The site studied here presented a mixed chemical problem. Its helices and loops placed aromatic and aliphatic side chains beside both acidic and basic ones, so a binder had to cover nonpolar surface while accommodating charges of either sign. The target was a DUF2267 domain-containing protein from Streptomyces, and the binder was a nanobody, numbered sequentially along its chain. All structures and binding effects were computed, and experiments would be needed to confirm them.

Target sequence: MTWHALVQQIRTAGRYDSDAEAERVLRAVLTVLGGHVIGDERCELARRLPAEAGVLLAAQVPVTEPVTAPGFVGRVASALAPLTPAEARWATSTVLTVVADHVGEDLTQRILAGLPRGYALLFGRVELAPAAPGRHLAPAA

Starting nanobody: QVQLVESGGGLVQPGRSLRLSCAASGYRYRFHYMAWYRQAPGKQRELVASIHVFGPPYYADSVKGRFTISRDNGKNTVYLQMNSLKPEDTAVYYCNVGVTKYWGQGTQVTVSS

Computed backbone of the complex, before any changes:
Amino acid sequence: MTWHALVQQIRTAGRYDSDAEAERVLRAVLTVLGGHVIGDERCELARRLPAEAGVLLAAQVPVTEPVTAPGFVGRVASALAPLTPAEARWATSTVLTVVADHVGEDLTQRILAGLPRGYALLFGRVELAPAAPGRHLAPAA
Amino acid sequence: QVQLVESGGGLVQPGRSLRLSCAASGYRYRFHYMAWYRQAPGKQRELVASIHVFGPPYYADSVKGRFTISRDNGKNTVYLQMNSLKPEDTAVYYCNVGVTKYWGQGTQVTVSS
């Protein structure tokens, strides 16, 4: 997958008006992400994405303390200012979901395991709602 | 193996309604992005409506106020309620999940006298 193809997917999913706007969003979210993914997972993430994304991720100094999922969104909002918190949450989840879809489930779950709770929603990894209660009737024995 | 099954298309008179459904199976997570596209003969495929985990649904200007997208949170099923149909709505309607990644085979909607 090319950098341009990734930018186009972000533009489509995020409903951005231009490639330039989508690229700014993609770069901002990857920049914040690069400080939050470390070790082998960071290297593997960079390897599975276009080279431009890998360079952005590798350039970041790891954060000294983990931030919450809302804190991550806040950092994206600051990087893209002026952006409302709702717009930043949209941008963050758009990019992180597209990234998760491209790099695959094994790596995505390893990345999520290294983050505080609450990031699964931003990566588009919330499981389907459980089946309706009351299935106990069928296996009565 | 993600599979999409579309239904609900057909031939209707102008001013009538149709409800499209698309059931996605083979994916254990809620799709973050679900959408309906359409393609009329000789035209490019265009986004009609989309629904995301965050924020309000999106509608193309040509369908705003007439079409409603919704989803079933218990399963990856997306709906398109199409009211006040016009001949210009005639197209093959495609379900899309996972941002351009998974597409249905399409269902024909024809609005004609």

In the starting model, the binder's CDR1 lay along target residues G124 to L128, CDR2 reached R15 and the helix bearing W90, and CDR3 touched A13. Each variant was compared with the parent, the best design up to that point.

## Variant 1: S50D/Y58W

The predicted effect of S50D/Y58W on binding was positive. In CDR2, S50 had made no stable contact, whereas D50 formed a salt bridge with target R15. W58 packed on the same arginine, as Y58 had. The binder's P56 gained a backbone hydrogen bond to R15, and its F54 lost contact with target L121. A carboxylate and a broad aromatic ring plausibly suited the charged, flat guanidinium group, although their contributions were not separated. This variant became the parent.

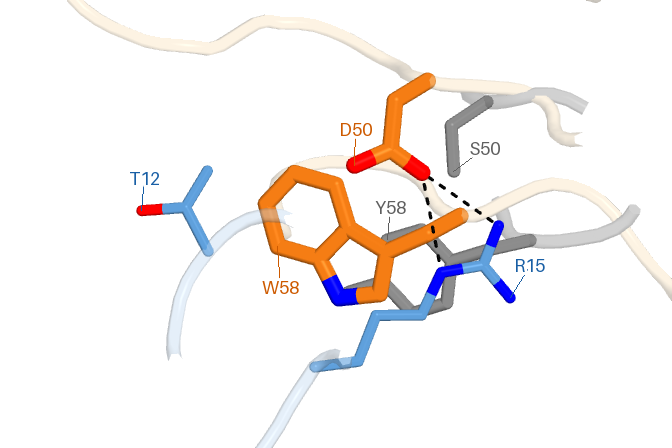
S50D/Y58W near target T12 and R15, with old side chains in gray, new ones in orange and target residues in blue. In every panel, a dashed line is a polar contact in that particular model; the text counts only contacts that most of the models share.

## Variant 2: Y33R/G98R

Modelling placed Y33R/G98R far below the parent. Y33 in CDR1 had packed on target A13, and G98 in CDR3 had grazed target D101. The variant had no reliable pose. Two long, charged side chains may have been difficult to accommodate, even with an acidic residue nearby.

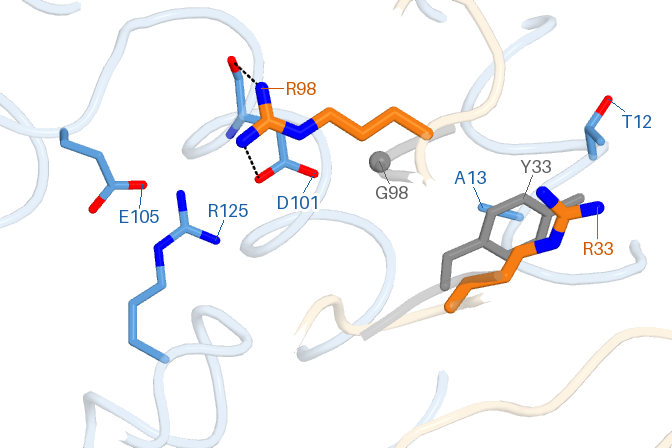
Y33R/G98R with target T12, A13, D101, E105 and R125.

## Variant 3: H52L

With H52L, predicted binding came out much weaker than for the parent. H52 in CDR2 had hydrogen-bonded to the backbone of target A13 and packed on W90. Leucine offered neither a polar group nor a flat ring, which may explain why no dependable pose emerged.

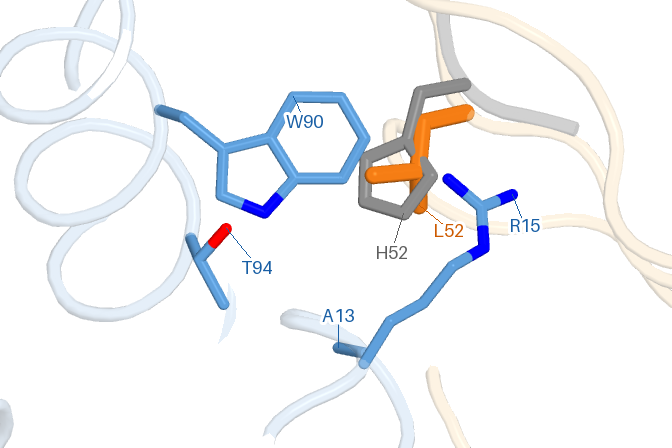
H52L with target A13, R15, W90 and T94.

## Variant 4: R28L

Computed binding dropped with R28L. In CDR1, L28 kept the main-chain hydrogen bond to target L128 and packed on L137, but the salt bridge from R28 to target E127 was lost. The new nonpolar contact apparently did not compensate for removing a charge beside the glutamate.

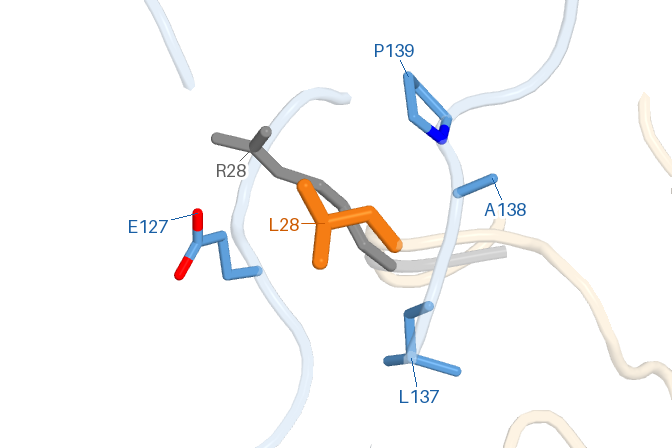
R28L with target E127, L137, A138 and P139.

## Variant 5: P56G

P56G had a strongly negative effect on predicted binding. P56 in CDR2 had made a backbone hydrogen bond to target R15, whereas G56 made only marginal contact. The binder's F54 regained its packing on target L121. Since glycine has the same backbone carbonyl, proline's contribution was probably to hold the loop in a suitable shape.

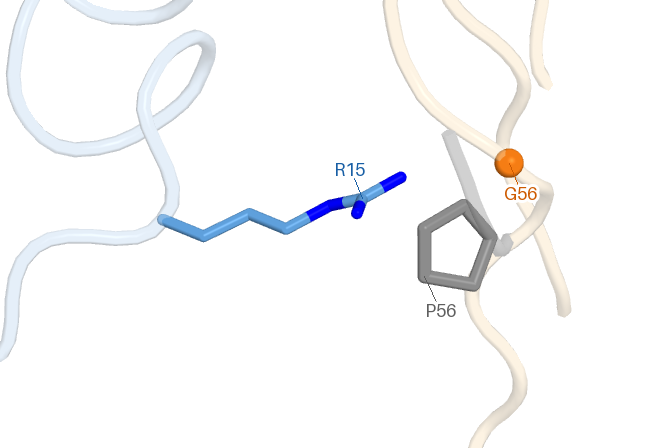
P56G beside target R15.

## Variant 6: R30K

The calculation ranked R30K above the parent. Like arginine, K30 in CDR1 made a main-chain hydrogen bond with target V126 and packed on L128, and it also packed on V126. The slimmer lysine may have fitted these aliphatic residues better while retaining the positive charge. This variant became the parent, carrying S50D/Y58W forward.

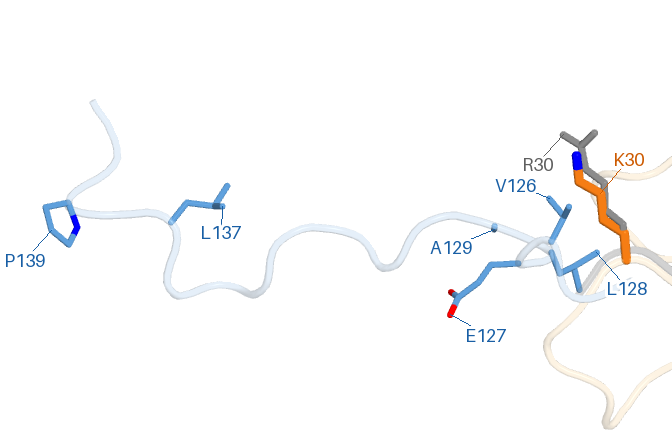
R30K with target V126, E127, L128, A129, L137 and P139.

## Variant 7: H52Q

With H52Q, binding was predicted to be far weaker than for the parent. Yet Q52 retained both the hydrogen bond to the target's A13 backbone and the packing on W90, and the binder's F54 added contact with target R89. The contacts therefore did not explain the loss. Taken with H52L, the result suggested a preference for histidine's rigid, polar ring.

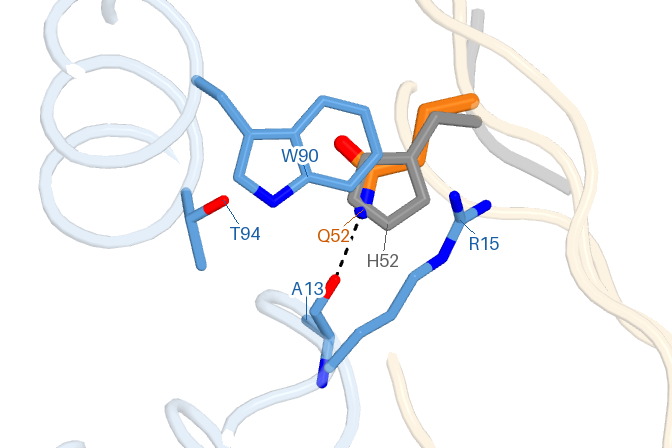
H52Q with target A13, R15, W90 and T94.

## Variant 8: Y29S/Y33S

Predicted binding fell sharply with Y29S/Y33S. In CDR1, Y29 had hydrogen-bonded to target Q109 and packed on R125, V126 and E127, while Y33 had rested on A13. The variant could not be placed with confidence. Serine retained a hydroxyl but lacked tyrosine's reach and surface, a likely cost at either position.

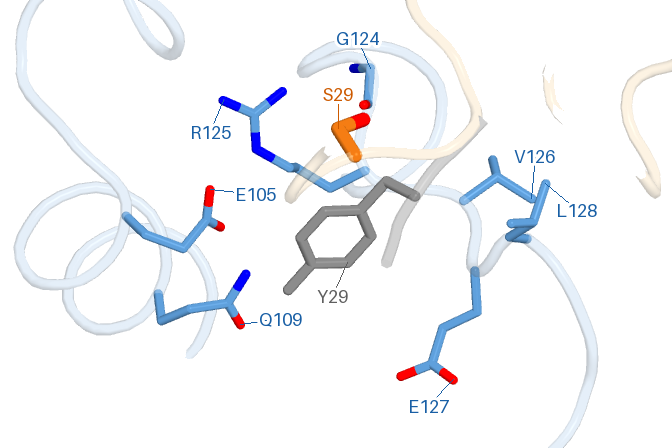
Y29S laid onto the parent's pose, with target E105, Q109 and G124 to L128.

## Variant 9: Y33D/G98N

The computed effect of Y33D/G98N was strongly unfavorable, and the pose was uncertain. Aspartate replaced the ring that had packed on target A13, and asparagine added bulk where glycine had lightly touched D101. A charge against a nonpolar contact, crowding in CDR3, or both could have been responsible.

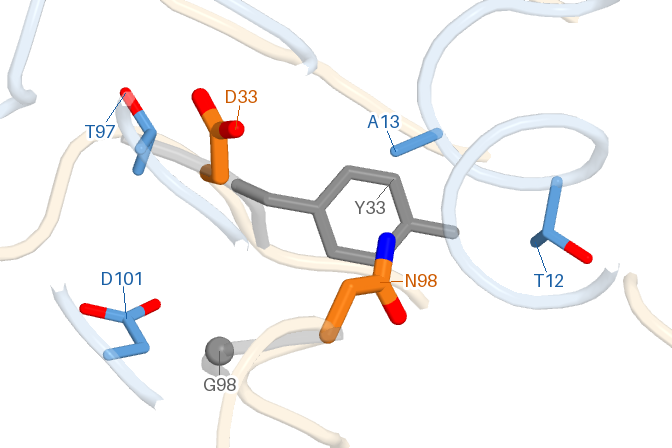
Y33D/G98N laid onto the parent's pose, with target T12, A13, T97 and D101.

## Variant 10: D50E/V99D

D50E/V99D ranked far below the parent in predicted binding. D50 had formed the salt bridge with target R15, and V99 in CDR3 had packed on Q9 and A13. No reliable pose remained. Glutamate preserved the charge at position 50 but lengthened its reach, while D99 put a carboxylate at a nonpolar contact. The latter was the larger chemical change, but neither was tested alone.

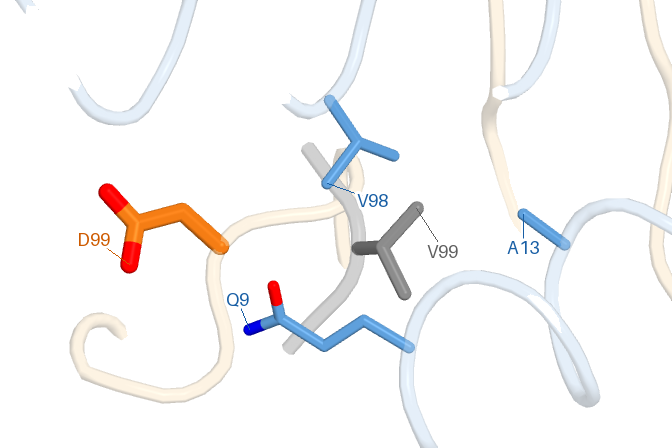
V99D laid onto the parent's pose, with target Q9, A13 and V98.

## Variant 11: R28Y/T100N

With R28Y/T100N, modelled binding came out much weaker, with no well-defined pose. In this parent, R28 made its main-chain hydrogen bond with target L128 but no longer showed a steady salt bridge to E127. T100 in CDR3 hydrogen-bonded to target Q9. An aromatic ring at position 28 or altered hydrogen-bond geometry at position 100 may have disturbed these contacts.

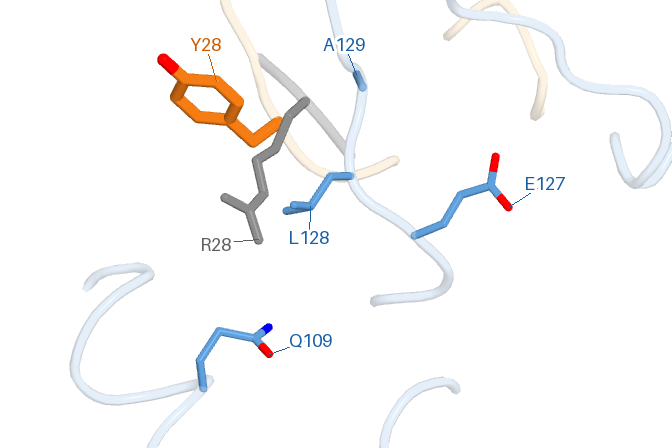
R28Y with target Q109, E127, L128 and A129.

## Variant 12: Y27G

Computed binding dropped steeply with Y27G. Y27 in CDR1 had hydrogen-bonded to target R125, whereas G27 only brushed L128. Removing the tyrosine eliminated that bond and may also have loosened the neighboring backbone that paired with the target loop.

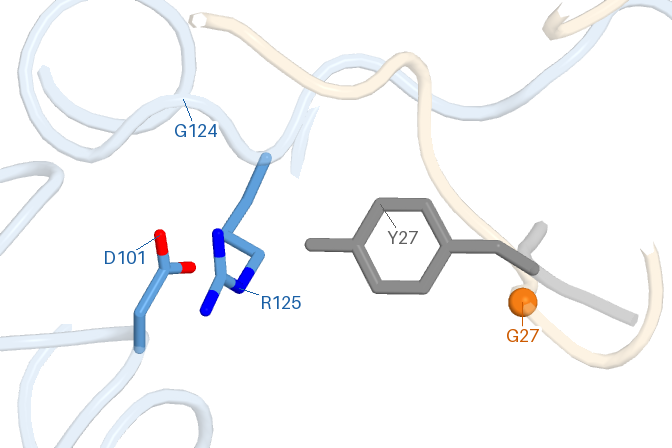
Y27G with target D101, G124 and R125.

## Variant 13: P57N/G98S

The predicted effect of P57N/G98S was negative. Position 57 in CDR2 remained at the fringe of target R15, and S98 lost glycine's faint contact with D101. Elsewhere, the binder's H32 gained a hydrogen bond to target S93 and packing on G124, and F54 gained packing on R89. However, K30 stopped packing on target V126 and L128, and H52 lost its bond to the A13 backbone. The cost thus appeared indirect and could not be assigned to one mutation.

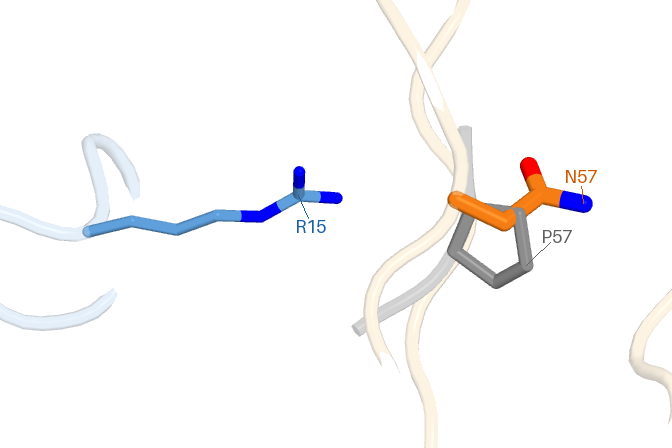
P57N beside target R15.

## Variant 14: R28W

Modelling put R28W far below the parent. R28 had paired with target L128 through its backbone, and the variant gave no trustworthy pose. Tryptophan could in principle make the same bond, so its bulk or lack of charge was the likelier problem. Leucine and tyrosine, also uncharged, had likewise appeared in poorer variants.

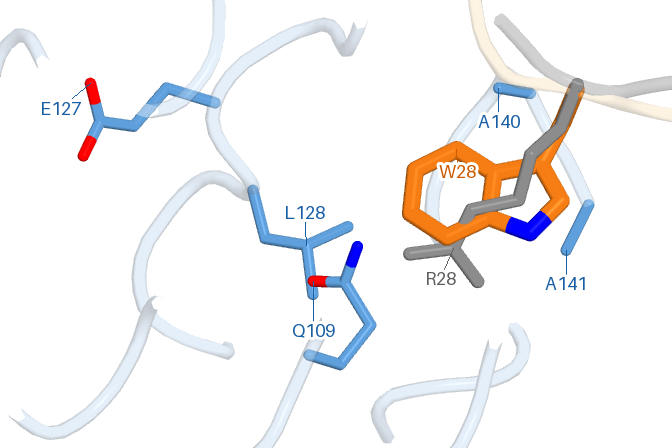
R28W with target Q109, E127, L128, A140 and A141.

## Variant 15: Y29G

With Y29G, predicted binding came out weaker than for the parent. G29 kept none of tyrosine's contacts with target Q109, R125, V126 and E127, and the pose shifted. The binder's Y27, R28 and K30 lost their hydrogen bonds to target R125, L128 and V126, respectively. In exchange, H32 bonded to target D101 and packed on G124, and H52 packed on A13. Y29 therefore appeared to anchor this stretch of CDR1 to the target loop.

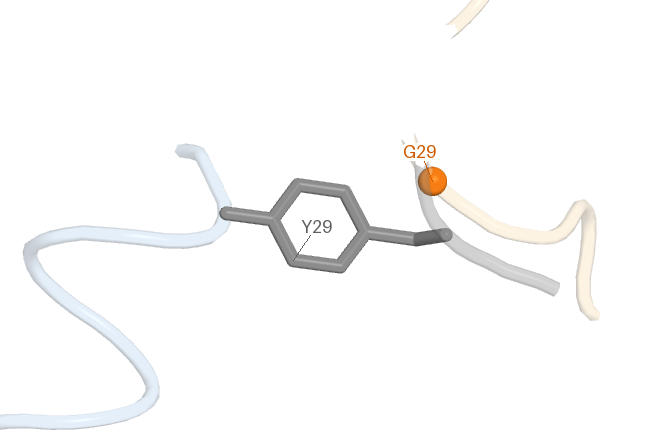
Y29G with the parent laid onto the variant's pose, where no target residue was close enough to draw.

## Variant 16: G55N

Modelled binding fell markedly with G55N. G55 in CDR2 had only just touched target W90, and the variant had no dependable pose. That slight contact did not account for the result, but an added side chain may have crowded the tryptophan or altered the turn.

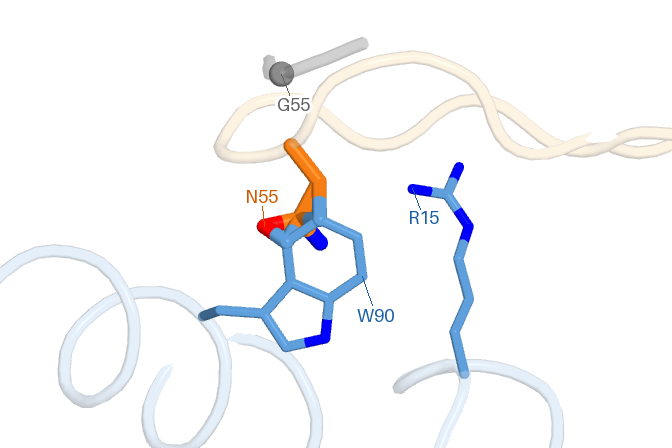
G55N with target R15 and W90.

## Final design and site preferences

The best design was variant 6, which carried R30K/S50D/Y58W. Its predicted binding was far better than that of the starting nanobody, and its interface was modelled with confidence.

Final sequence: QVQLVESGGGLVQPGRSLRLSCAASGYRYKFHYMAWYRQAPGKQRELVADIHVFGPPWYADSVKGRFTISRDNGKNTVYLQMNSLKPEDTAVYYCNVGVTKYWGQGTQVTVSS

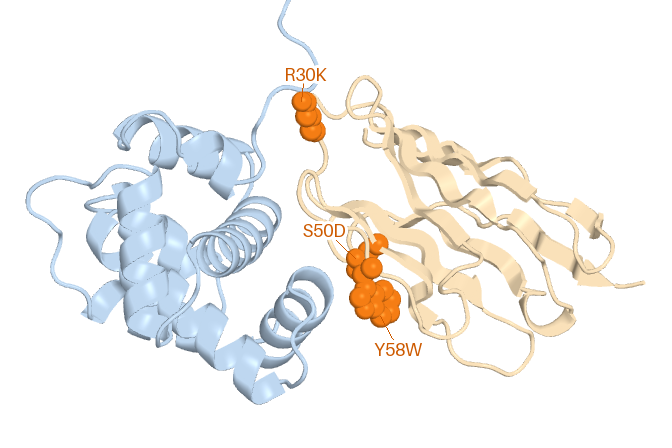
The final complex, with the target in pale blue, the binder in pale orange and side chains that differ from the start as orange spheres.

Along target R125 to L128, the predictions favored a CDR1 that paired through the backbone at positions 28 and 30. They supported tyrosines at positions 27 and 29 for hydrogen bonding and anchoring, arginine at 28, and lysine at 30 for aliphatic packing.

Around target R15, they favored the combination of acidic D50 and aromatic W58, with rigid P56 supplying a backbone hydrogen bond. Between target A13 and W90, histidine at binder position 52 was preferred to leucine or glutamine. The binder's Y33, V99 and T100 covered target A13 and Q9, and F54 packed on W90 and S93, although none of these four was tested individually.

The predictions argued against glycine at binder positions 27, 29 and 56, large uncharged side chains at 28, and asparagine in place of G55. On the weaker evidence of paired mutations, they also discouraged replacing Y33, adding a side chain at G98, or putting a charge at V99.